# Nanobody variants against a peptidase M23-like protein

The target is a peptidase M23-like protein from Archangiaceae: MKTAWRFNAALLVSVTTLLGGSGARADGTNPYHLEANVVSPFDYTGVVTSPAPYHHVVFGGDTSFDVAIQGMSTGGQKVWFDVRPISPATDIRGVILSGGANARVPACANGNPASGGYVVQVEVQAYHLGTWTPIGWVKYAHVDNINVNNGAVIPKAFSFATASWNYDGSCSTAPHVHMEPYNYRHYACYTNRSPFAYYDTLARVGGGRLGLQQCP

The starting nanobody, numbered sequentially rather than by an antibody scheme: QVQLVESGGGSVQPGESLRLSCQASGRLSDLNSVAWYRQAPGKQRELVARIGDDGRTYYGDSAWGRFTISRDNTRNTVYLQMTSLNVEDTAVYYCNGIKPDVVRPSGGEAYWGRGTQVTVSS

The predicted pose of the binder on its target:
């Protein structure tokens, strides 16, 4: 289901050029407080291997957590941008802000992708009343085989990479995906749901939330 | 503390085979994976092959189809069987092991061997 649906959703992908800095978004650019559910990046049942807020505290201000596939290696498995609208938004799309195939960004500070693969930052845009509104982003780290360029516009369910087999213990110790959702206003909320199915919410972006908190 | 000791490196001619060994001082089952990395002069270190504690294997592009990683739990050793060697395989080969942190599952300790030289020359 997830794979077939996601392939169908990818049939019409347009490139939209976004001008300005790295997603220069401020409070007030989301006047309807649009939200979206960030769900599983996997086709299979997943687990949270490093939960928020502990993981968030370590990174000092952004919600972040690590996820892996339950019962099998995560390495080589598809990684999905899978973000779903919450009413009144009726659709979601992603825009690749950084780390696309044309300008890959190593995930580890040592700059070597053999230590932990790459990281991709995808802006979340919500559709409401004829307008696409940027409401946050999700970073997906420890990925390889990135199939989108910076500036690409992707649909709400799109496989853009695979989970990396590259980990040497310096910044990644096992096959997993590090996720950093951000809602532009403040911190994204988190669920720590574990195990989780492909449709379970892991975080929400957008809205008017303040501070670190579990999703209501 | 785990120590990893590589052996089996040496000089060979193109087309020949070589088997590398990585012996762990502790139980191999304490490591969630063991990998072979290599570093040629002037290049970044790259992943050659990995074997997990579940027996699943992965091969980097440079090794695919030519190399086989395996482990022998009775000898506490991981092997890299290399065939059809060519001059581009000349490098220091390193064994890497990761011991998961039982307190912080996302953490872990990395152990590296000192490396074994493989030289392929005509």
């Amino acid at each position: 289901m997830k794979t077939a649906w996601r392939f169908n959703a990818a049939l019409l992908v347009s490139v939209t050029t976004l001008l300005g800095g790295s997603g220069a978004r401020a409070d007030g650019t989301n006047p309807y407080h649009l939200e979206a559910n960030v769900v599983s990046p996997f086709d299979y049942t997943g687990v949270v291997t490093s939960p928020a807020p502990y993981h968030h505290v370590v990174f000092g201000g952004d919600t972040s957590f690590d996820v892996a596939i339950q019962g099998m290696s995560t390495g080589g498995q598809k990684v999905w941008f899978d973000v779903r609208p919450i009413s009144p938004a009726t659709d979601i799309r992603g825009v690749i802000l950084s780390g696309g195939a044309n300008a890959r960004v190593p995930a580890c500070a040592n700059g070597n992708p053999a230590s932990g693969g790459y990281v991709v930052q995808v802006e979340v845009q919500a559709y409401h009343l004829g307008t696409w509104t940027p409401i946050g982003w999700v970073k997906y780290a420890h990925v390889d085989n990135i199939n989108v360029n910076n500036g690409a516009v992707i649909p709400k369910a799109f496989s853009f990479a695979t989970a990396s087999w590259n980990y040497d213990g310096s910044c990644s110790t096992a096959p997993h995906v590090h996720m950093e959702p951000y809602n532009y206003r403040h911190y994204a909320c988190y669920t720590n749901r574990s195990p989780f199915a492909y449709y379970d919410t892991l975080a929400r972006v957008g809205g008017g939330r303040l501070g670190l908190q579990q999703c209501p | 503390q785990v120590q990893l000791v590589e052996s089996g490196g040496g000089s060979v001619q193109p087309g020949e085979s070589l088997r590398l060994s990585c012996q762990a001082s502790g139980r191999l089952s304490d490591l969630n994976s063991v990998a072979w990395y290599r570093q040629a002069p002037g290049k970044q270190r790259e992943l050659v092959a990995r074997i997990g504690d579940d027996g699943r294997t992965y091969y980097g592009d440079s090794a695919w189809g030519r190399f086989t990683i395996s482990r022998d739990n009775t000898r506490n050793t991981v092997y890299l069987q290399m065939t059809s060697l060519n001059v581009e395989d000349t490098a220091v080969y390193y064994c890497n092991g990761i011991k998961p942190d039982v307190v912080r599952p996302s953490g872990g300790e990395a152990y590296w061997g000192r490396g074994t030289q493989v030289t392929v020359s005509s």

All structures and binding outcomes here come from computation, not from measurement.

## CDR3 and CDR2 along the target's Trp165–Thr173 loop

Q: How would predicted binding shift if the nanobody took on Ala110Leu in CDR3?

A: It is predicted to weaken sharply. Ala110 rests against the target's Gly169, whereas the leucine variant has no reliable modelled pose. There may be little room for a larger side chain.

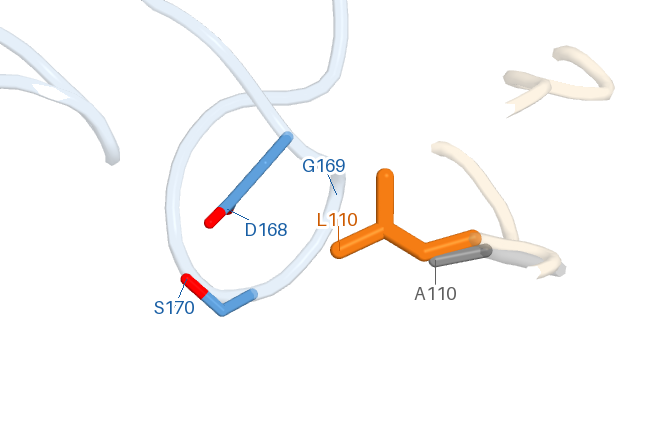
Ala110Leu overlaid on the earlier pose near Asp168, Gly169 and Ser170, with the old side chain gray, the new one orange and target residues blue. These views use one predicted model apiece and draw its polar contacts as dashes; the text counts only contacts that most of the models share.

Q: Relative to the best design so far, would Pro100Leu in CDR3 be expected to raise or lower binding?

A: Raise it, most likely. Pro100 makes no lasting contact, while leucine reaches the target's Thr173, whose methyl group offers a nonpolar partner. Removing proline may also relax the loop. The substitution is kept.

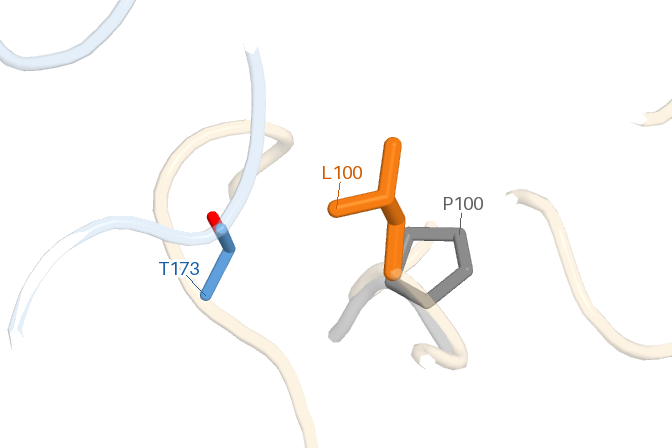
Pro100Leu beside the target's Thr173.

Q: What do Arg50Met in CDR2 and Ile98Leu in CDR3 together do to binding?

A: They greatly weaken predicted binding, leaving the placement uncertain. Arg50 hydrogen-bonds to the target's backbone at Trp165 and Tyr167, which methionine's side chain cannot do. Ile98 lies against the target's Tyr167, Asp168, Gly169 and Thr173, where leucine's different branching might fit poorly. This variant cannot separate the two effects.

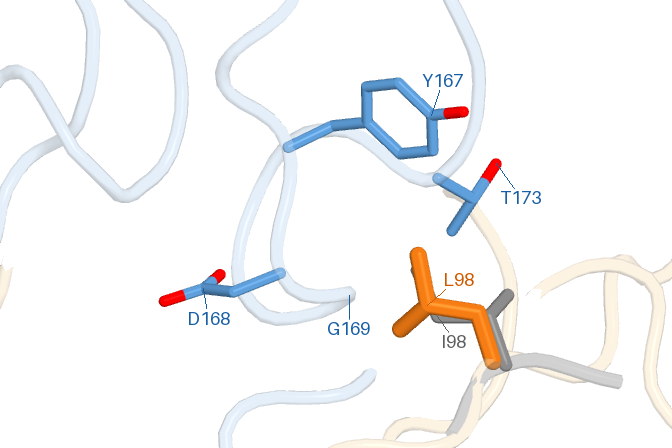
Ile98Leu overlaid on the earlier pose near Tyr167, Asp168, Gly169 and Thr173.

Q: Is the Ala110Asn variant predicted to bind less well than the best design so far?

A: Yes, much weaker binding is predicted. Alanine's fit against the target's Gly169 again gives way to an uncertain pose. Since polar asparagine and nonpolar leucine both fare badly, size is the likelier problem.

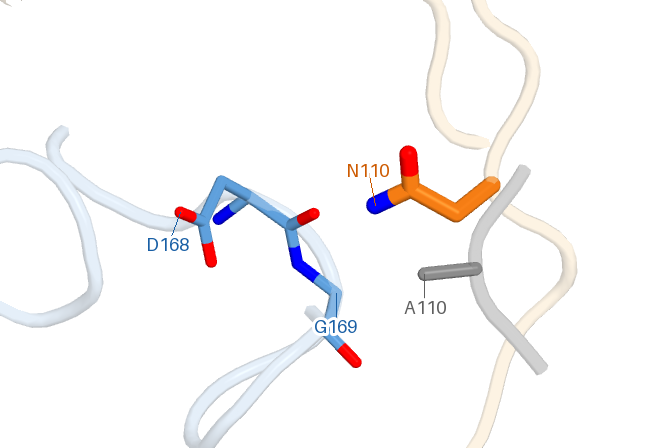
Ala110Asn near the target's Asp168 and Gly169.

Q: How would predicted binding shift with Gly52Ile in CDR2 and Gly107Gln in CDR3?

A: It is expected to strengthen. Gly52 has no stable contact, but isoleucine lays a nonpolar side chain against the target's Trp165. Position 107 only grazes the target's Thr173, before and after. The contacts point toward Ile52, although neither substitution is tested alone. Both are carried forward.

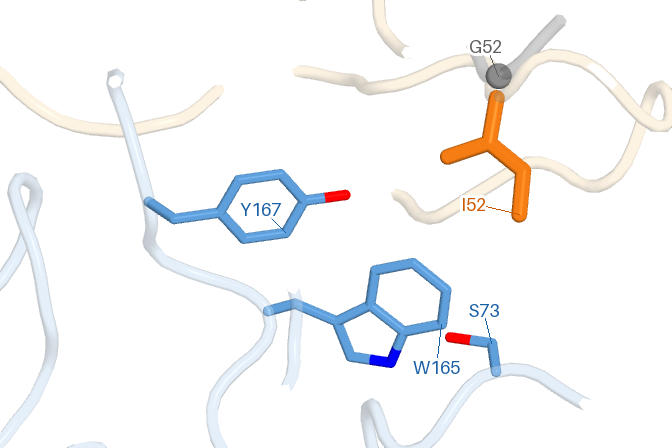
Gly52Ile near the target's Ser73, Trp165 and Tyr167.

## Around the target's Asp168 and Thr49

Q: Would Asn96Leu in CDR3 be expected to raise or lower binding?

A: Raise it, most likely. Leucine gives up asparagine's hydrogen bond to the backbone of the target's Asp168 but still sits against that residue. The binder's Pro105 gains contact with the target's Thr49, while Ile98 and Leu100 lose some packing. These mixed changes do not clearly explain the gain, though leucine may fill the space better. Leu96 stays.

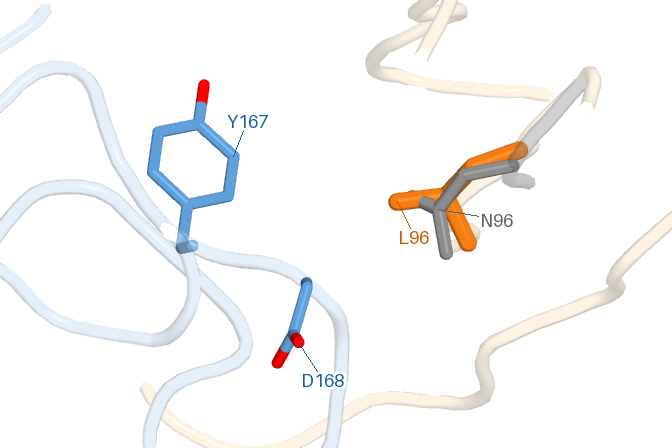
Asn96Leu beside the target's Tyr167 and Asp168.

Q: What do Arg104Thr and Ser106Asn in CDR3 do to binding?

A: Nothing notable; predicted binding holds steady. Thr104 loses arginine's faint touch on the target's Thr49, and the binder's Pro105 also loses contact there. Asn106 trades serine's hydrogen bonds to Thr49 for one to the target's Asp66, keeping its own backbone bond to the target's Thr173. The exchanges may cancel out, and the pair is not adopted.

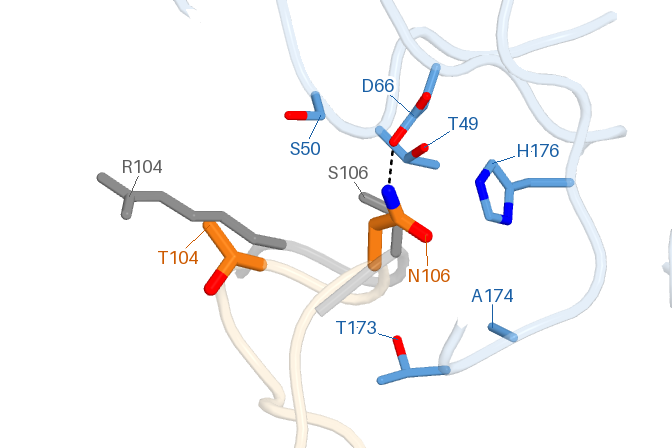
Ser106Asn and Arg104Thr near the target's Thr49, Asp66 and Thr173.

## CDR1 and CDR2 near the target's Tyr167 and Trp165

Q: Would the Ser33Phe variant, altered in CDR1, be expected to bind less well?

A: Yes, far weaker binding is expected. Ser33 just brushes the target's Tyr167, and with phenylalanine no dependable pose emerges. The ring probably crowds this spot.

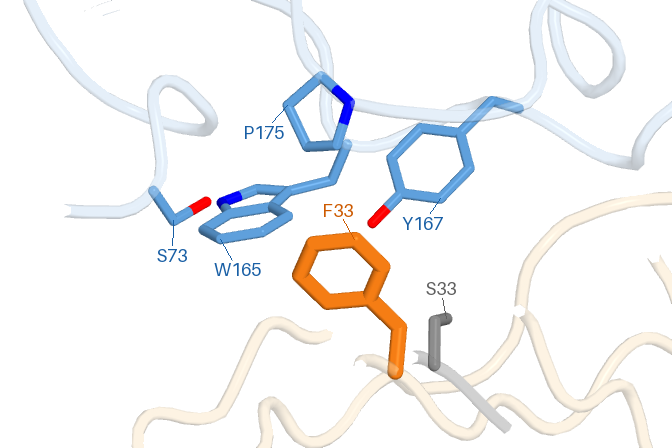
Ser33Phe near the target's Ser73, Trp165, Tyr167 and Pro175.

Q: How would predicted binding shift with Ser33Gly?

A: It is expected to weaken, though less than with phenylalanine. Glycine loses the light contact with the target's Tyr167 and may loosen CDR1. The position seems to suit a small side chain better than a bulky one or none. Serine remains.

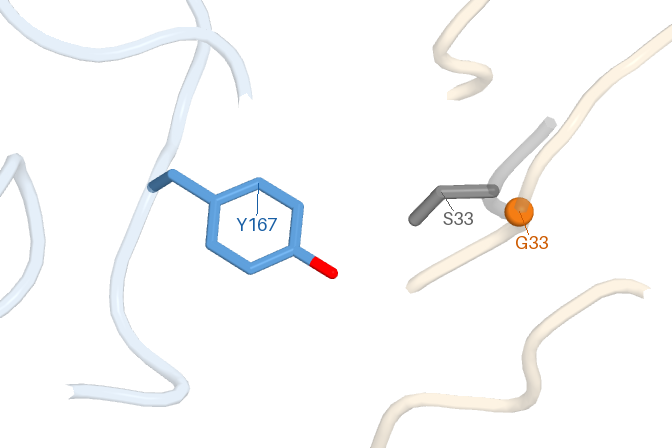
Ser33Gly beside the target's Tyr167.

Q: Would Arg50Trp be expected to raise or lower binding?

A: Lower it, most likely by a wide margin. Arg50 now both packs against the target's Trp165 and Tyr167 and hydrogen-bonds to their backbone; with tryptophan, the pose becomes doubtful. Like methionine, tryptophan presumably cannot replace arginine's far-reaching set of hydrogen-bond donors.

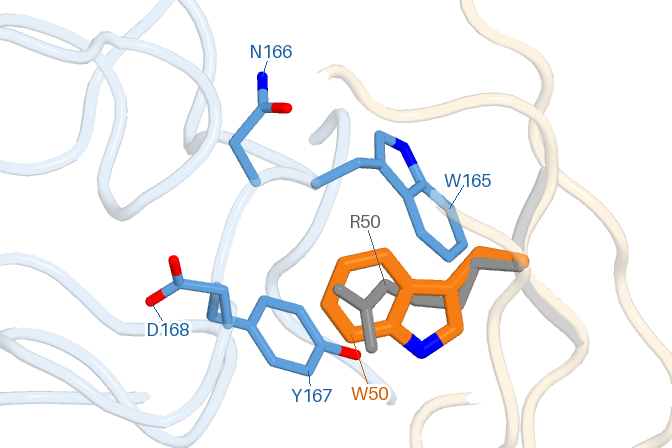
Arg50Trp overlaid on the earlier pose near Trp165, Asn166, Tyr167 and Asp168.

Q: What does Tyr58Asn in CDR2 do to binding?

A: It weakens predicted binding. Both residues touch the target's Trp165, but a small polar amide probably covers the indole less well than an aromatic ring does. The framework's Leu47 also loses contact with the target's Asn166.

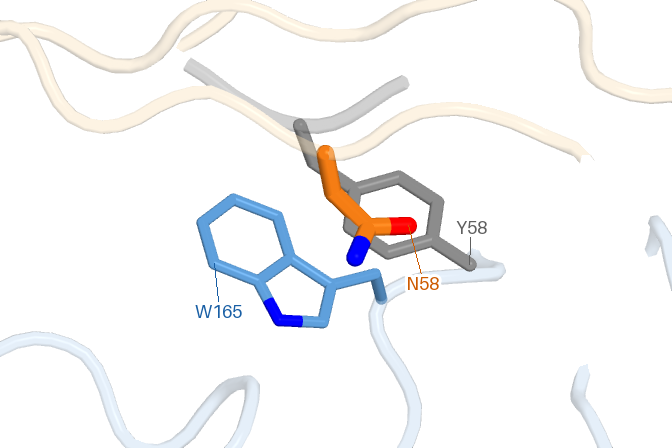
Tyr58Asn beside the target's Trp165.

Q: Is a variant with Tyr58Arg and Leu96Ile predicted to bind less well than the best design so far?

A: Yes, considerably weaker binding is predicted. Arg58 still meets the target's Trp165, but Ile96 only skims the target's Asp168, where leucine packs. The binder's Leu47 and Pro105 lose their contacts with the target's Asn166 and Thr49, respectively. Losing the ring, changing the branching at 96, or both could be responsible.

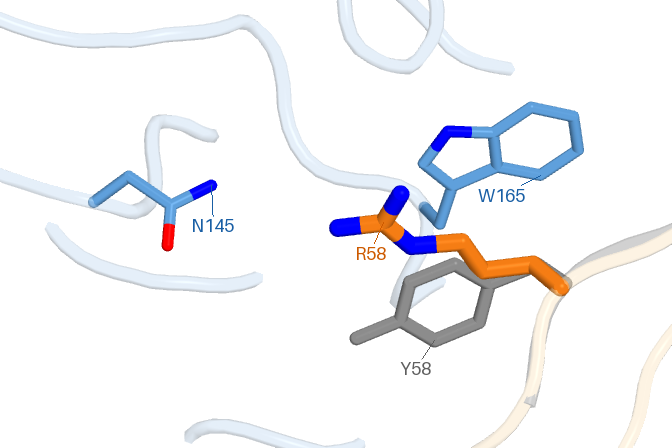
Tyr58Arg near the target's Asn145 and Trp165.

## The target's Ala174 and the surroundings of Trp165

Q: How would predicted binding shift with Leu100Thr?

A: It is not expected to shift. Leu100 by now lies against the target's Ala174, a contact threonine lacks. Possibly compensating, the binder's Ser33 and Ile98 gain packing with the target's Tyr167 and Asp168, respectively. The earlier gain at 100 may therefore owe partly to removing proline. Leucine is retained.

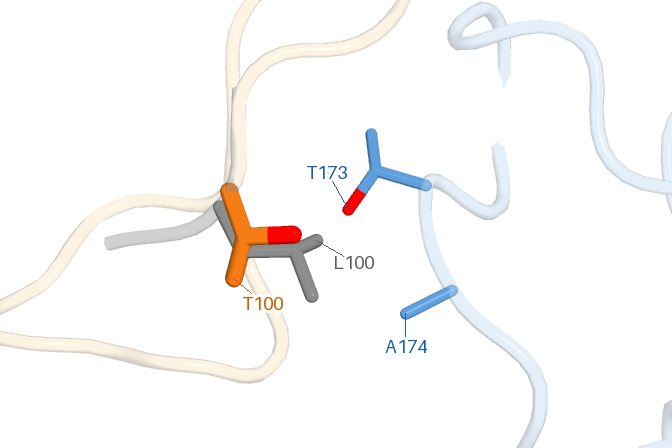
Leu100Thr near the target's Thr173 and Ala174.

Q: Would Arg56Phe in CDR2 be expected to raise or lower binding?

A: Raise it, most likely. Arginine only glances off the target's Ser73, Gln77 and Trp165, whereas phenylalanine settles against Trp165, plausibly a good aromatic match. The binder's Gln44 gains a hydrogen bond to the backbone of the target's Gly111, and Ile98 and Leu100 regain packing, though Pro105 leaves the target's Thr49. Phe56 is kept.

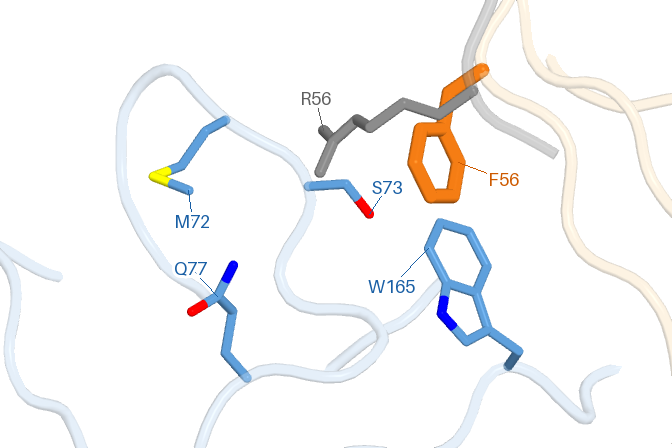
Arg56Phe near the target's Met72, Ser73, Gln77 and Trp165.

Q: What do Arg50Tyr and Phe56Tyr together do to binding?

A: They severely weaken predicted binding, and no trustworthy pose remains. Tyrosine at 50 removes arginine's bonding group from beside the target's Trp165 and Tyr167, while at 56 it adds a hydroxyl to a ring that lay against Trp165. The Arg50Trp result makes position 50 the stronger suspect, but Phe56Tyr is not tested alone.

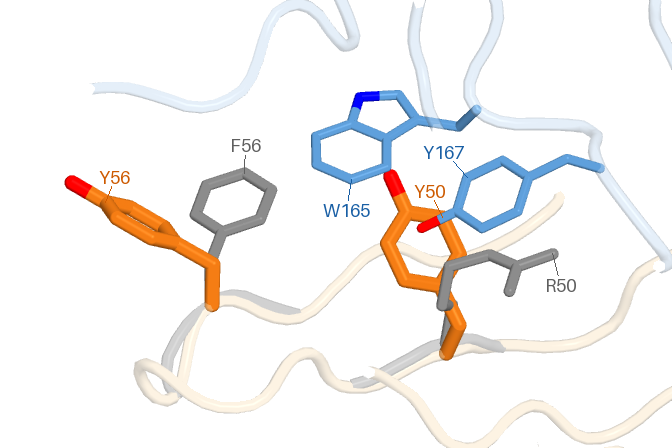
Arg50Tyr and Phe56Tyr overlaid on the earlier pose near Trp165 and Tyr167.

Q: Would the Arg50Ala variant be expected to bind less well?

A: Yes, much weaker binding is expected, with no convincing placement. Alanine can supply neither arginine's hydrogen bonds nor its packing at the target's Trp165 and Tyr167. With small and large replacements both faring badly, arginine's own chemistry appears to be what matters.

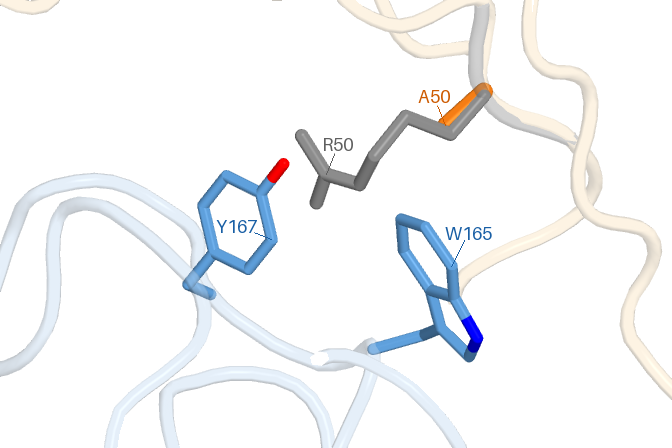
Arg50Ala overlaid on the earlier pose near Trp165 and Tyr167.

## The whole interface

The best design overall carries Gly52Ile, Arg56Phe, Asn96Leu, Pro100Leu and Gly107Gln. It has a confidently modelled interface and is predicted to bind far better than the starting nanobody.

Its sequence is: QVQLVESGGGSVQPGESLRLSCQASGRLSDLNSVAWYRQAPGKQRELVARIIDDGFTYYGDSAWGRFTISRDNTRNTVYLQMTSLNVEDTAVYYCLGIKLDVVRPSQGEAYWGRGTQVTVSS

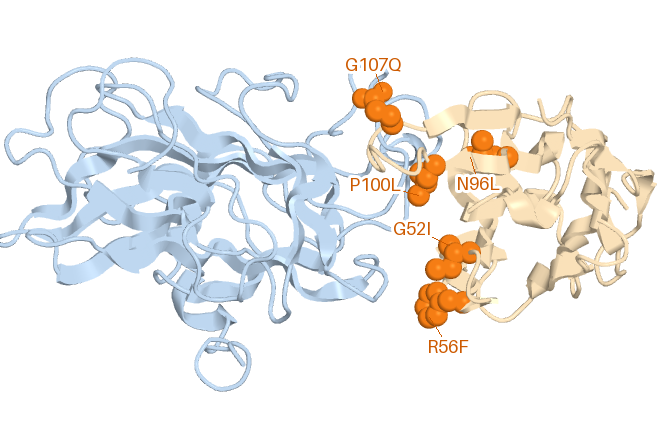
The final complex, with the target pale blue, the binder pale orange and the side chains that differ from the start as orange spheres.

The predictions favor a binder that grips the target's loop from Trp165 to Ala174. They favor arginine at binder position 50, bonded to the loop's backbone, and nonpolar or aromatic side chains around the target's Trp165, supplied here by Ile52, Phe56 and Tyr58. In CDR3 they favor Leu96 against the target's Asp168, with Ile98 spanning the target's Tyr167, Asp168 and Thr173. Position 100 accepts leucine or threonine, and positions 104 and 106 tolerate the one paired change tried.

The binder's framework also makes contacts, none tested by substitution: Tyr37 with the target's Ala114 and Tyr167, Gln44 and Arg45 with Asn112, Leu47 with Asn166, and Trp112 with Asp168.

The predictions argue against replacing the binder's Arg50, enlarging Ala110, putting a bulky ring or glycine at 33, or giving up the aromatic ring at 58.